# Substitutions in an antibody Fv against an ArsR-family regulator

The target is an ArsR-family transcriptional regulator from Bacilli.

Target sequence: MTLEQKNDLQRVKIFNALADEKRINIIRILSQQENCPRCTDIGRSLGISKSNGSYHLKILSDAQLVTIKREGVTKYVSLNTEMFKQYLPGFLATL

Starting Fv, numbered sequentially along each chain: VH: EVQLVESGGGLVQPGGSLRLSCAASGFILRGFNLNWVRQAPGKGLEWVGEIRKKALDFTTHYAESVKGRFTISRDDSKNSLYLQMNSLKTEDTAVYYCARLPKVVLSSPDPEAGESPWGQGTTVTVSS VL: DIVMTQTPLSLSVTPGQPASISCKSSQSLQLLFNITLLNWVLQKPGQSPQRLIYEVSNRDSGVPDRFSGSGSGTDFTLKISRVEAEDVGVYYCMQLKTLTTFGQGTKLEIK

In silico complex, binder last:
């Protein structure tokens, strides 16, 4: 697989992950955070169920736009700013 | 622990220029958006502008009253924030504060997250 | 540009009595379903401002529970259930939804 083909596969994943208003709002919240919030706090901020929040976060994580880390029973989420810089330069600043 | 300290205030004539500095200690500036807020003598608080973190391309925004005359910059390697003030007017006379003004505050294991420190302020007097 | 209007601008209260400060915004401060970007800031005499309440009703660490914030949309209220001498100062509401703007301030004095 060429580098160009590999980059295009990643672009498709990213665009699919961002083609949803709730997932855009997750990115907006994370871009305005000074920390790595709990996954449950993200869902609560959007007014959606715990399972629906996990669904959206998984899609973002699979596209490498966020990183989910477990500490004990709690999951935390952080923005992968390098992925945005590489594939979508300037996008986070528009939010 | 977490501190912001302003410096560089002073007396300047109308039309002059002045550069303010804000040094951070107890936290690393790189992860935070930063703000300037001013207070004219006997008056309320007035937001001056912000500079966003590197992840948001260091984008700046200004209050209309200072747009085109003031420039906010930062040097994350020096843990410092700056305000360049040009074409100063008597209406710019104020105490200038640097501050973190977090918008969305969610719980986090990071104890610095969501804190809103303000400096002690530095006084700028613009008069003949 | 979101205009923040506080009433009253000055308040003189007997110790132990309640106080209430109103803040009205020219536009809704709701960012998302469960996020409203309205804070309260207190500036005590001779001091720098300090955040008192964030996101309408959340008290900052060390803020006594006699302070409570409420409201939604465009109408917000800060209440002090029993005013104490240490509460003197100027109270500002501030919005963080579109840039940042402060209300005019409410000066609280002890009668």

All structures and binding effects here are computed, not observed.

## Heavy Pro109→Asp

Bearing heavy Pro109→Asp, the binder is predicted to bind with about unchanged strength. In CDR-H3, the proline rests against target Tyr76, whereas the aspartate forms a salt bridge with target Arg38. Nearby, heavy Val104 gains contact with target Gln32, but heavy Leu106 and Ser108 lose their interactions with target Asn35, and heavy Ser107 loses its hydrogen bond to target Asp41. The gains and losses may cancel. The starting design remains the parent sequence.

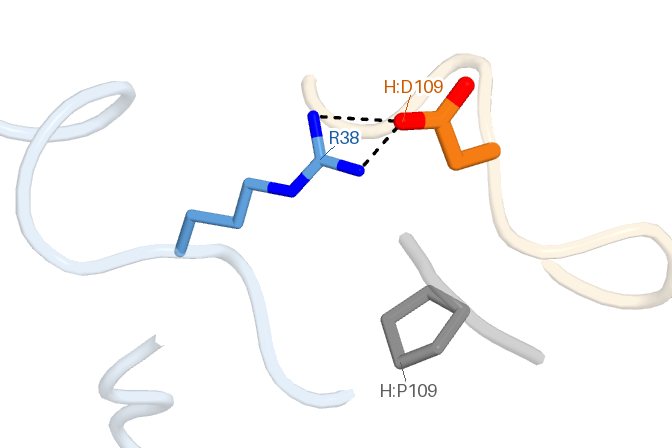
Heavy Pro109→Asp near target Arg38, with the old binder laid onto the new pose, the old side chain gray, the new one orange and the target residue blue. Dashes in these pictures mark polar contacts in a single prediction; the text follows the consensus of the predictions, so the two can differ.

## Heavy Phe32→Pro

Grafting heavy Phe32→Pro onto the parent sequence leaves its predicted grip about the same. Both residues touch target Glu34 from CDR-H1, so that contact does not seem to need an aromatic ring. Heavy Val104 loses a contact with target Gln33, and heavy Leu106 its backbone hydrogen bond to target Asn35, at no evident net cost. The substitution is not kept.

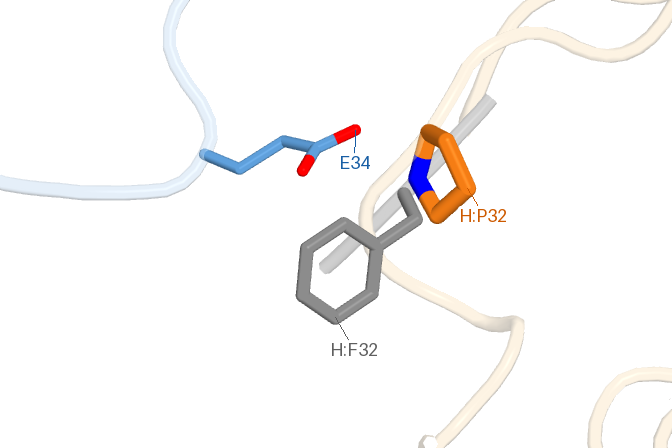
Heavy Phe32→Pro beside target Glu34.

## Light Phe33→Pro

When it comes to light Phe33→Pro, predicted binding gets better. This CDR-L1 phenylalanine lies against target Leu46 and Gly47, where a helix gives way to a loop. Proline keeps only the Leu46 contact, so added contact cannot explain the gain. Its ring restricts the backbone and may hold CDR-L1 in a shape that suits the helix end. This mutant becomes the parent sequence.

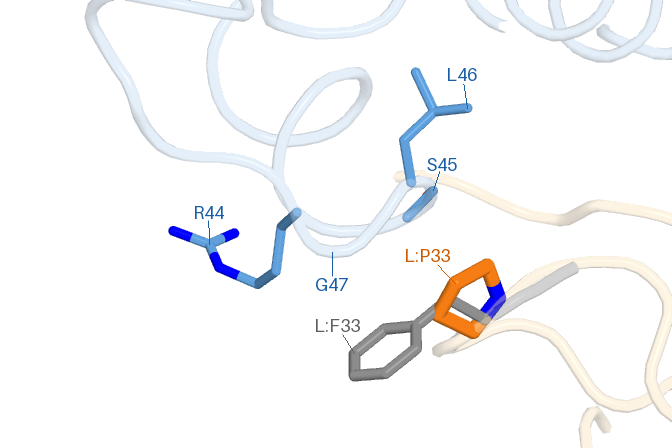
Light Phe33→Pro with target Arg44, Ser45, Leu46 and Gly47.

## Light Asn34→Asp

For the light Asn34→Asp mutant, the computed affinity declines. Both residues sit against target Ser45 and share a backbone-to-backbone hydrogen bond with it. Asparagine also hydrogen-bonds to the backbone of target Arg44, a residue that aspartate merely touches. An amide can donate a hydrogen bond to a backbone carbonyl and a carboxylate cannot, which probably explains the decline. Asparagine stays.

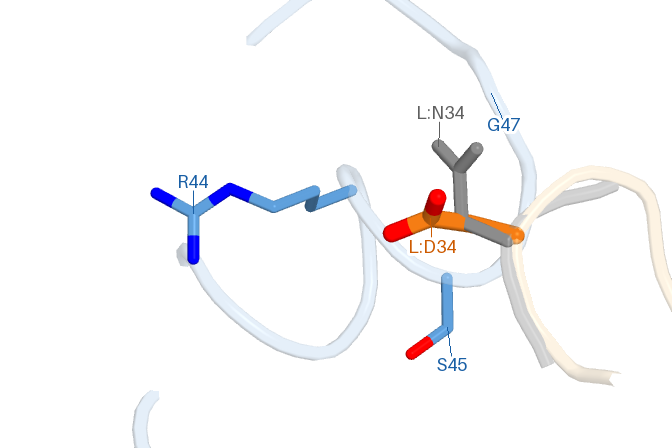
Light Asn34→Asp with target Arg44, Ser45 and Gly47.

## Heavy Pro102→Arg

With heavy Pro102→Arg applied, binding is expected to be roughly maintained. The CDR-H3 proline only grazes target Glu34, while arginine lies against it and forms a salt bridge. Heavy Arg100, however, loses its own bridge to that glutamate. One arginine appears simply to replace the other, and the parent sequence stands.

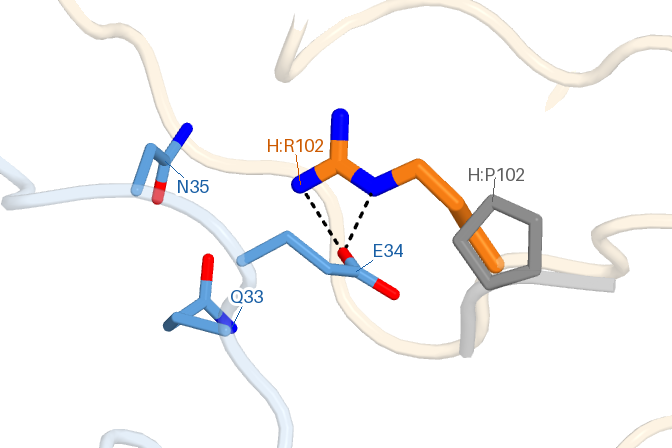
Heavy Pro102→Arg with target Gln33, Glu34 and Asn35.

## Heavy Pro102→Asn

Bearing heavy Pro102→Asn, the binder is modelled as binding about as strongly as before. Asparagine makes no lasting contact with the target. Heavy Arg100 again loses its salt bridge to target Glu34, and this time heavy Lys53 takes over. Both mutants at this position suggest that Glu34 accepts a positive partner from various directions. Proline is retained.

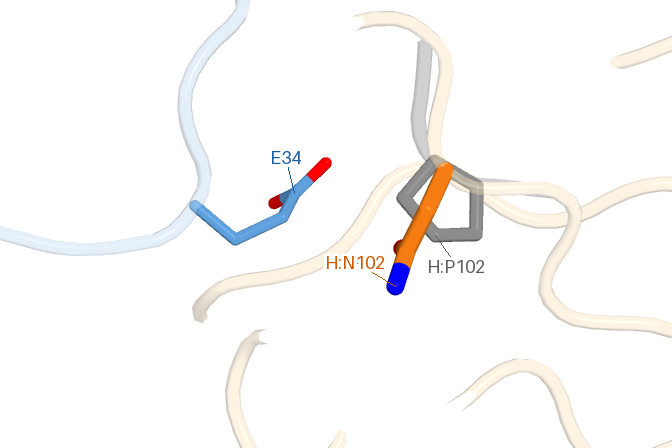
Heavy Pro102→Asn near target Glu34.

## Heavy Lys53→Leu

Grafting heavy Lys53→Leu onto the parent sequence loosens its predicted grip. From CDR-H2, lysine hydrogen-bonds to the backbone of target Ser31 and Gln33, at the end of a helix. Such ends expose carbonyl oxygens, which suit a positively charged donor. Leucine has no side-chain donor and finds no stable contact, and a new contact between heavy Leu56 and target Ser31 apparently fails to compensate. Lysine stays.

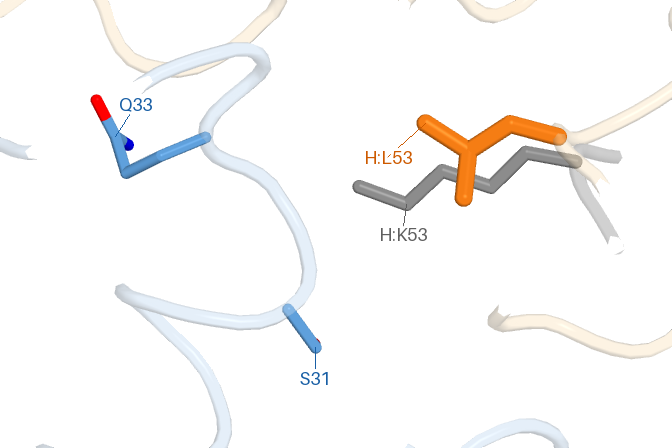
Heavy Lys53→Leu with target Ser31 and Gln33.

## Heavy Glu115→Asp

As for heavy Glu115→Asp, computed binding stays about where it was. This CDR-H3 residue hardly reaches target Glu34 in either form. Shortening such a peripheral side chain while keeping its charge probably changes little for the target. The substitution is set aside.

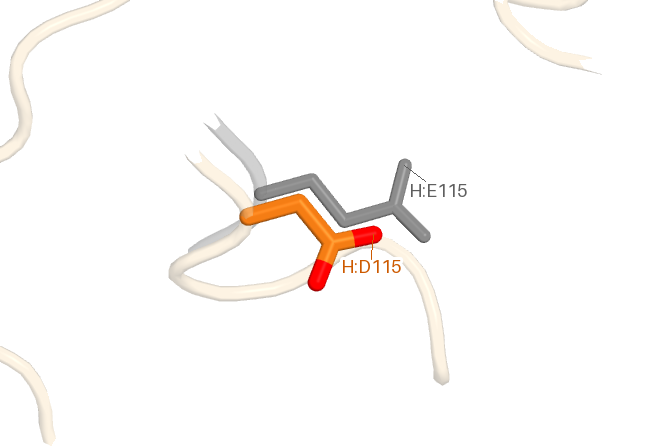
Heavy Glu115→Asp, with no target residue close enough to be drawn.

## Heavy Ala55→Asn

For the heavy Ala55→Asn mutant, predicted affinity declines. This CDR-H2 position touches target Thr81 before and after, so the contacts do not explain the loss. One possibility is that the polar amide sheds water without gaining a hydrogen bond in return. The parent sequence is unchanged.

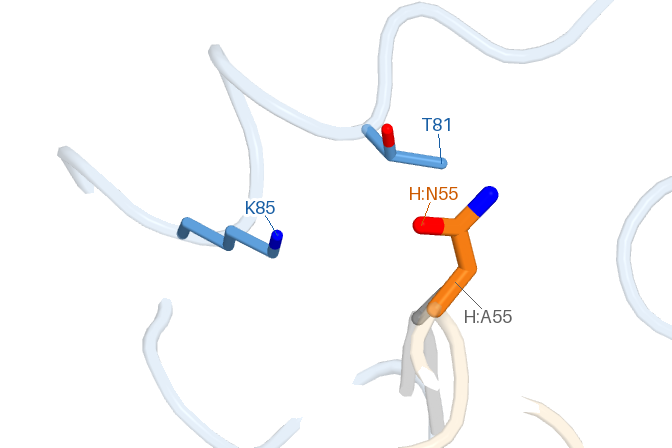
Heavy Ala55→Asn with target Thr81 and Lys85.

## Heavy Val104→Leu

With heavy Val104→Leu applied, modelled binding is more or less maintained. In CDR-H3, valine leans on target Gln32 and makes a backbone hydrogen bond to target Gln33. The longer leucine gives these up and reaches target Ile29. This looks like an even trade of polar partners for a hydrophobic one, and valine is retained.

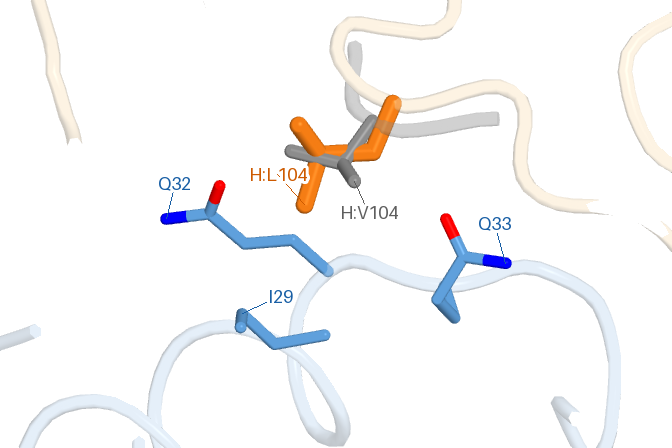
Heavy Val104→Leu with target Ile29, Gln32 and Gln33.

## Heavy Ala55→Met

Bearing heavy Ala55→Met, the binder is predicted to bind more strongly. Methionine keeps the contact with target Thr81 and extends to target Leu92, while neighbouring heavy Leu56 gains contact with target Ala93. Asparagine is also larger than alanine yet fares worse, so size alone is unlikely to be the reason. The site seems to prefer a flexible, nonpolar chain long enough to reach Leu92. This mutant becomes the parent sequence, with light Pro33 still in place.

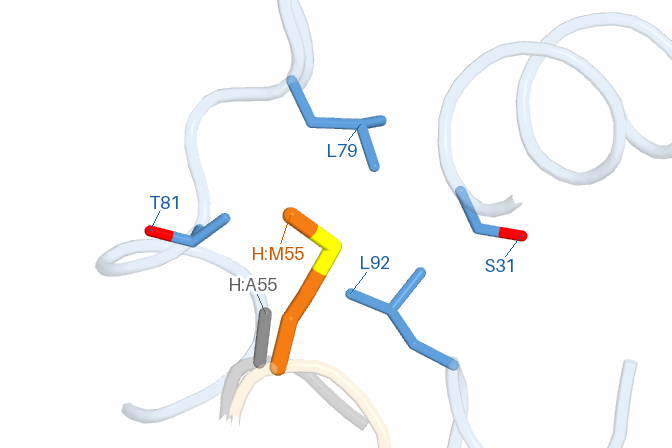
Heavy Ala55→Met with target Ser31, Leu79, Thr81 and Leu92.

## Light Pro33→Trp

Grafting light Pro33→Trp onto the parent sequence loosens its computed grip. Proline meets only target Leu46, whereas tryptophan also covers target Gly47, as the original phenylalanine does. Both aromatics therefore touch more of the target and fare worse than proline. This supports the inference that compactness or backbone shape matters more here than contact area. Proline stays.

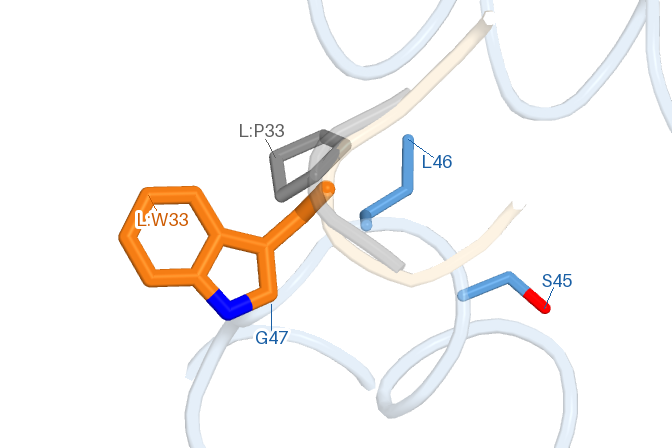
Light Pro33→Trp with target Ser45, Leu46 and Gly47.

## Light Gln30→Arg

When it comes to light Gln30→Arg, predicted binding hardly moves. Neither side chain holds a contact with the target from this CDR-L1 position, so the added charge appears to have no partner across the interface. The substitution is not carried forward.

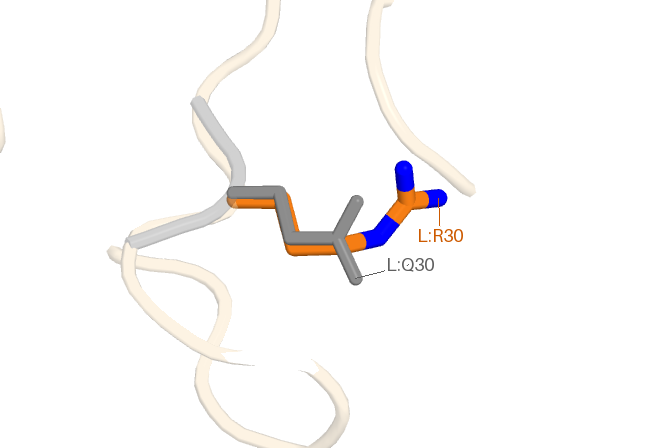
Light Gln30→Arg, with no target residue near enough to show.

## Light Leu32→Phe

For the light Leu32→Phe mutant, computed affinity holds about steady. The CDR-L1 leucine sits against the helical target residues Asn25, Ile29 and Leu46. Phenylalanine keeps these and adds target Arg28. Elsewhere, heavy Arg52 loses its close packing with target Ala93, and heavy Leu106 loses a backbone hydrogen bond to target Gln33, which may offset the wider reach of the ring. Leucine is retained.

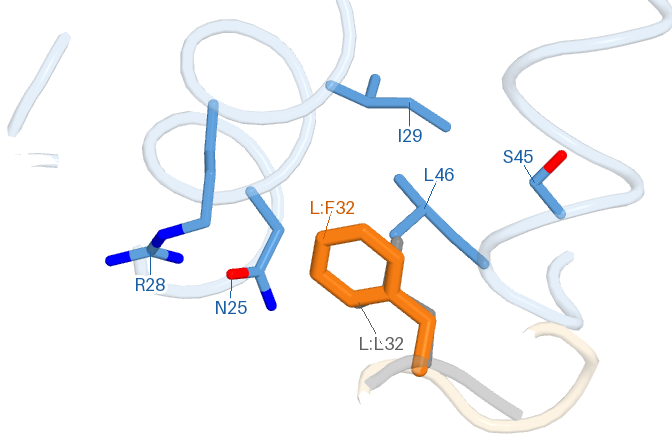
Light Leu32→Phe with target Asn25, Arg28, Ile29, Ser45 and Leu46.

## Heavy Ser107→Pro

With heavy Ser107→Pro applied, binding is predicted to be enhanced. The CDR-H3 serine hydrogen-bonds to target Arg38 and Asp41, while proline simply rests against Asp41. Heavy Val104 gains contact with target Gln32, and heavy Leu106 loses its backbone hydrogen bond to target Gln33.

With hydrogen bonds lost, the contacts alone do not account for the gain. Exposed hydrogen bonds compete with water and can be worth little, whereas proline may stiffen this long loop and lower the cost of ordering it on binding. This mutant becomes the parent sequence.

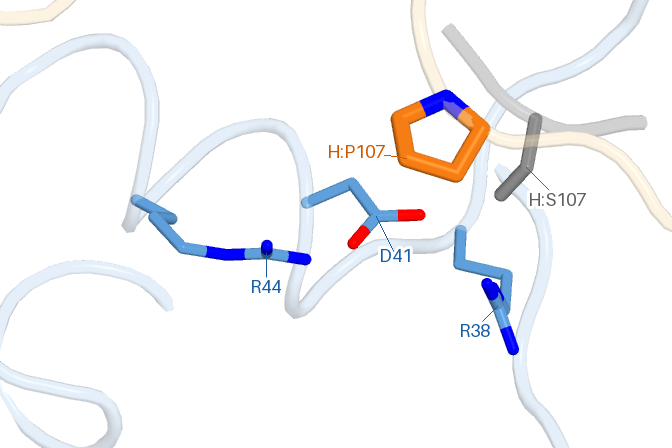
Heavy Ser107→Pro with target Arg38, Asp41 and Arg44.

## Light Leu32→Val

Bearing light Leu32→Val, the binder is expected to bind with much the same strength. Valine preserves the contacts with target Asn25, Ile29 and Leu46 and adds target Ser45. Heavy Lys103 now meets target Gln32, light Ile35 meets target Ile29, and heavy Leu106 recovers its backbone hydrogen bond to target Gln33, while heavy Asp57 parts from target Ala93. The extra contacts bring no clear benefit. Together with the phenylalanine mutant, this suggests a site that tolerates hydrophobic side chains of different sizes. Leucine stays.

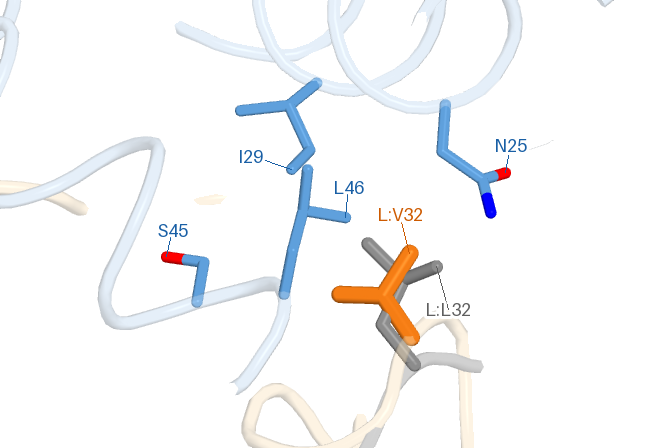
Light Leu32→Val with target Asn25, Ile29, Ser45 and Leu46.

## Light Phe33→Pro / heavy Ala55→Met / heavy Ser107→Pro

The best design in the series combines these substitutions. Its predicted binding is far better than that of the starting Fv, and its interface is modelled with confidence.

Final sequence: VH: EVQLVESGGGLVQPGGSLRLSCAASGFILRGFNLNWVRQAPGKGLEWVGEIRKKMLDFTTHYAESVKGRFTISRDDSKNSLYLQMNSLKTEDTAVYYCARLPKVVLPSPDPEAGESPWGQGTTVTVSS VL: DIVMTQTPLSLSVTPGQPASISCKSSQSLQLLPNITLLNWVLQKPGQSPQRLIYEVSNRDSGVPDRFSGSGSGTDFTLKISRVEAEDVGVYYCMQLKTLTTFGQGTKLEIK

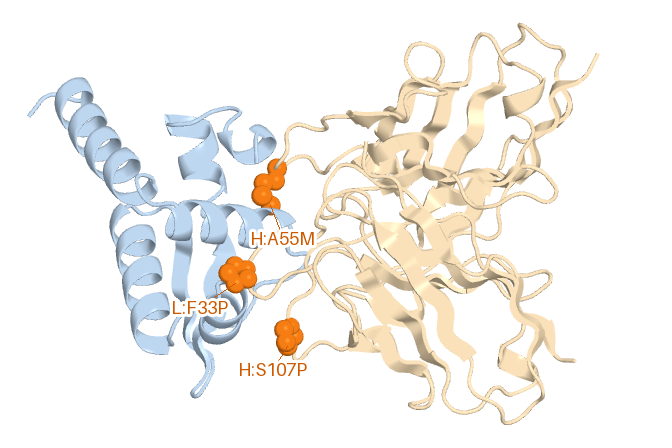
The whole final complex, with the target pale blue, the binder pale orange and the side chains that differ from the start as orange spheres.

## What this target wants from a binder

In CDR-H2, the predictions favor a long nonpolar side chain at heavy 55, where the final methionine contacts target Ser31, Leu79, Thr81 and Leu92. They also favor a hydrogen-bond donor such as heavy Lys53 facing the backbone of target Ser31 and Gln33. Heavy Arg52, Leu56 and Asp57 gather around target Ala93, though no mutant tests them.

In CDR-H3, proline is preferred to serine at heavy 107, against target Asp41. Hydrophobic heavy Val104 and Leu106 cover target Gln32, Gln33 and Pro37, and heavy Arg100 supplies a positive partner for target Glu34.

In CDR-L1, the predictions favor proline at light 33 against target Leu46, and an amide at light 34 to bond with the backbone of target Arg44. Light 32 accepts valine, leucine or phenylalanine about equally.

The choices predicted to weaken binding are large aromatics at light 33, aspartate at light 34, leucine at heavy 53 and asparagine at heavy 55. New salt bridges to target Glu34 or Arg38 come with the loss of existing interactions in these mutants and bring no predicted gain.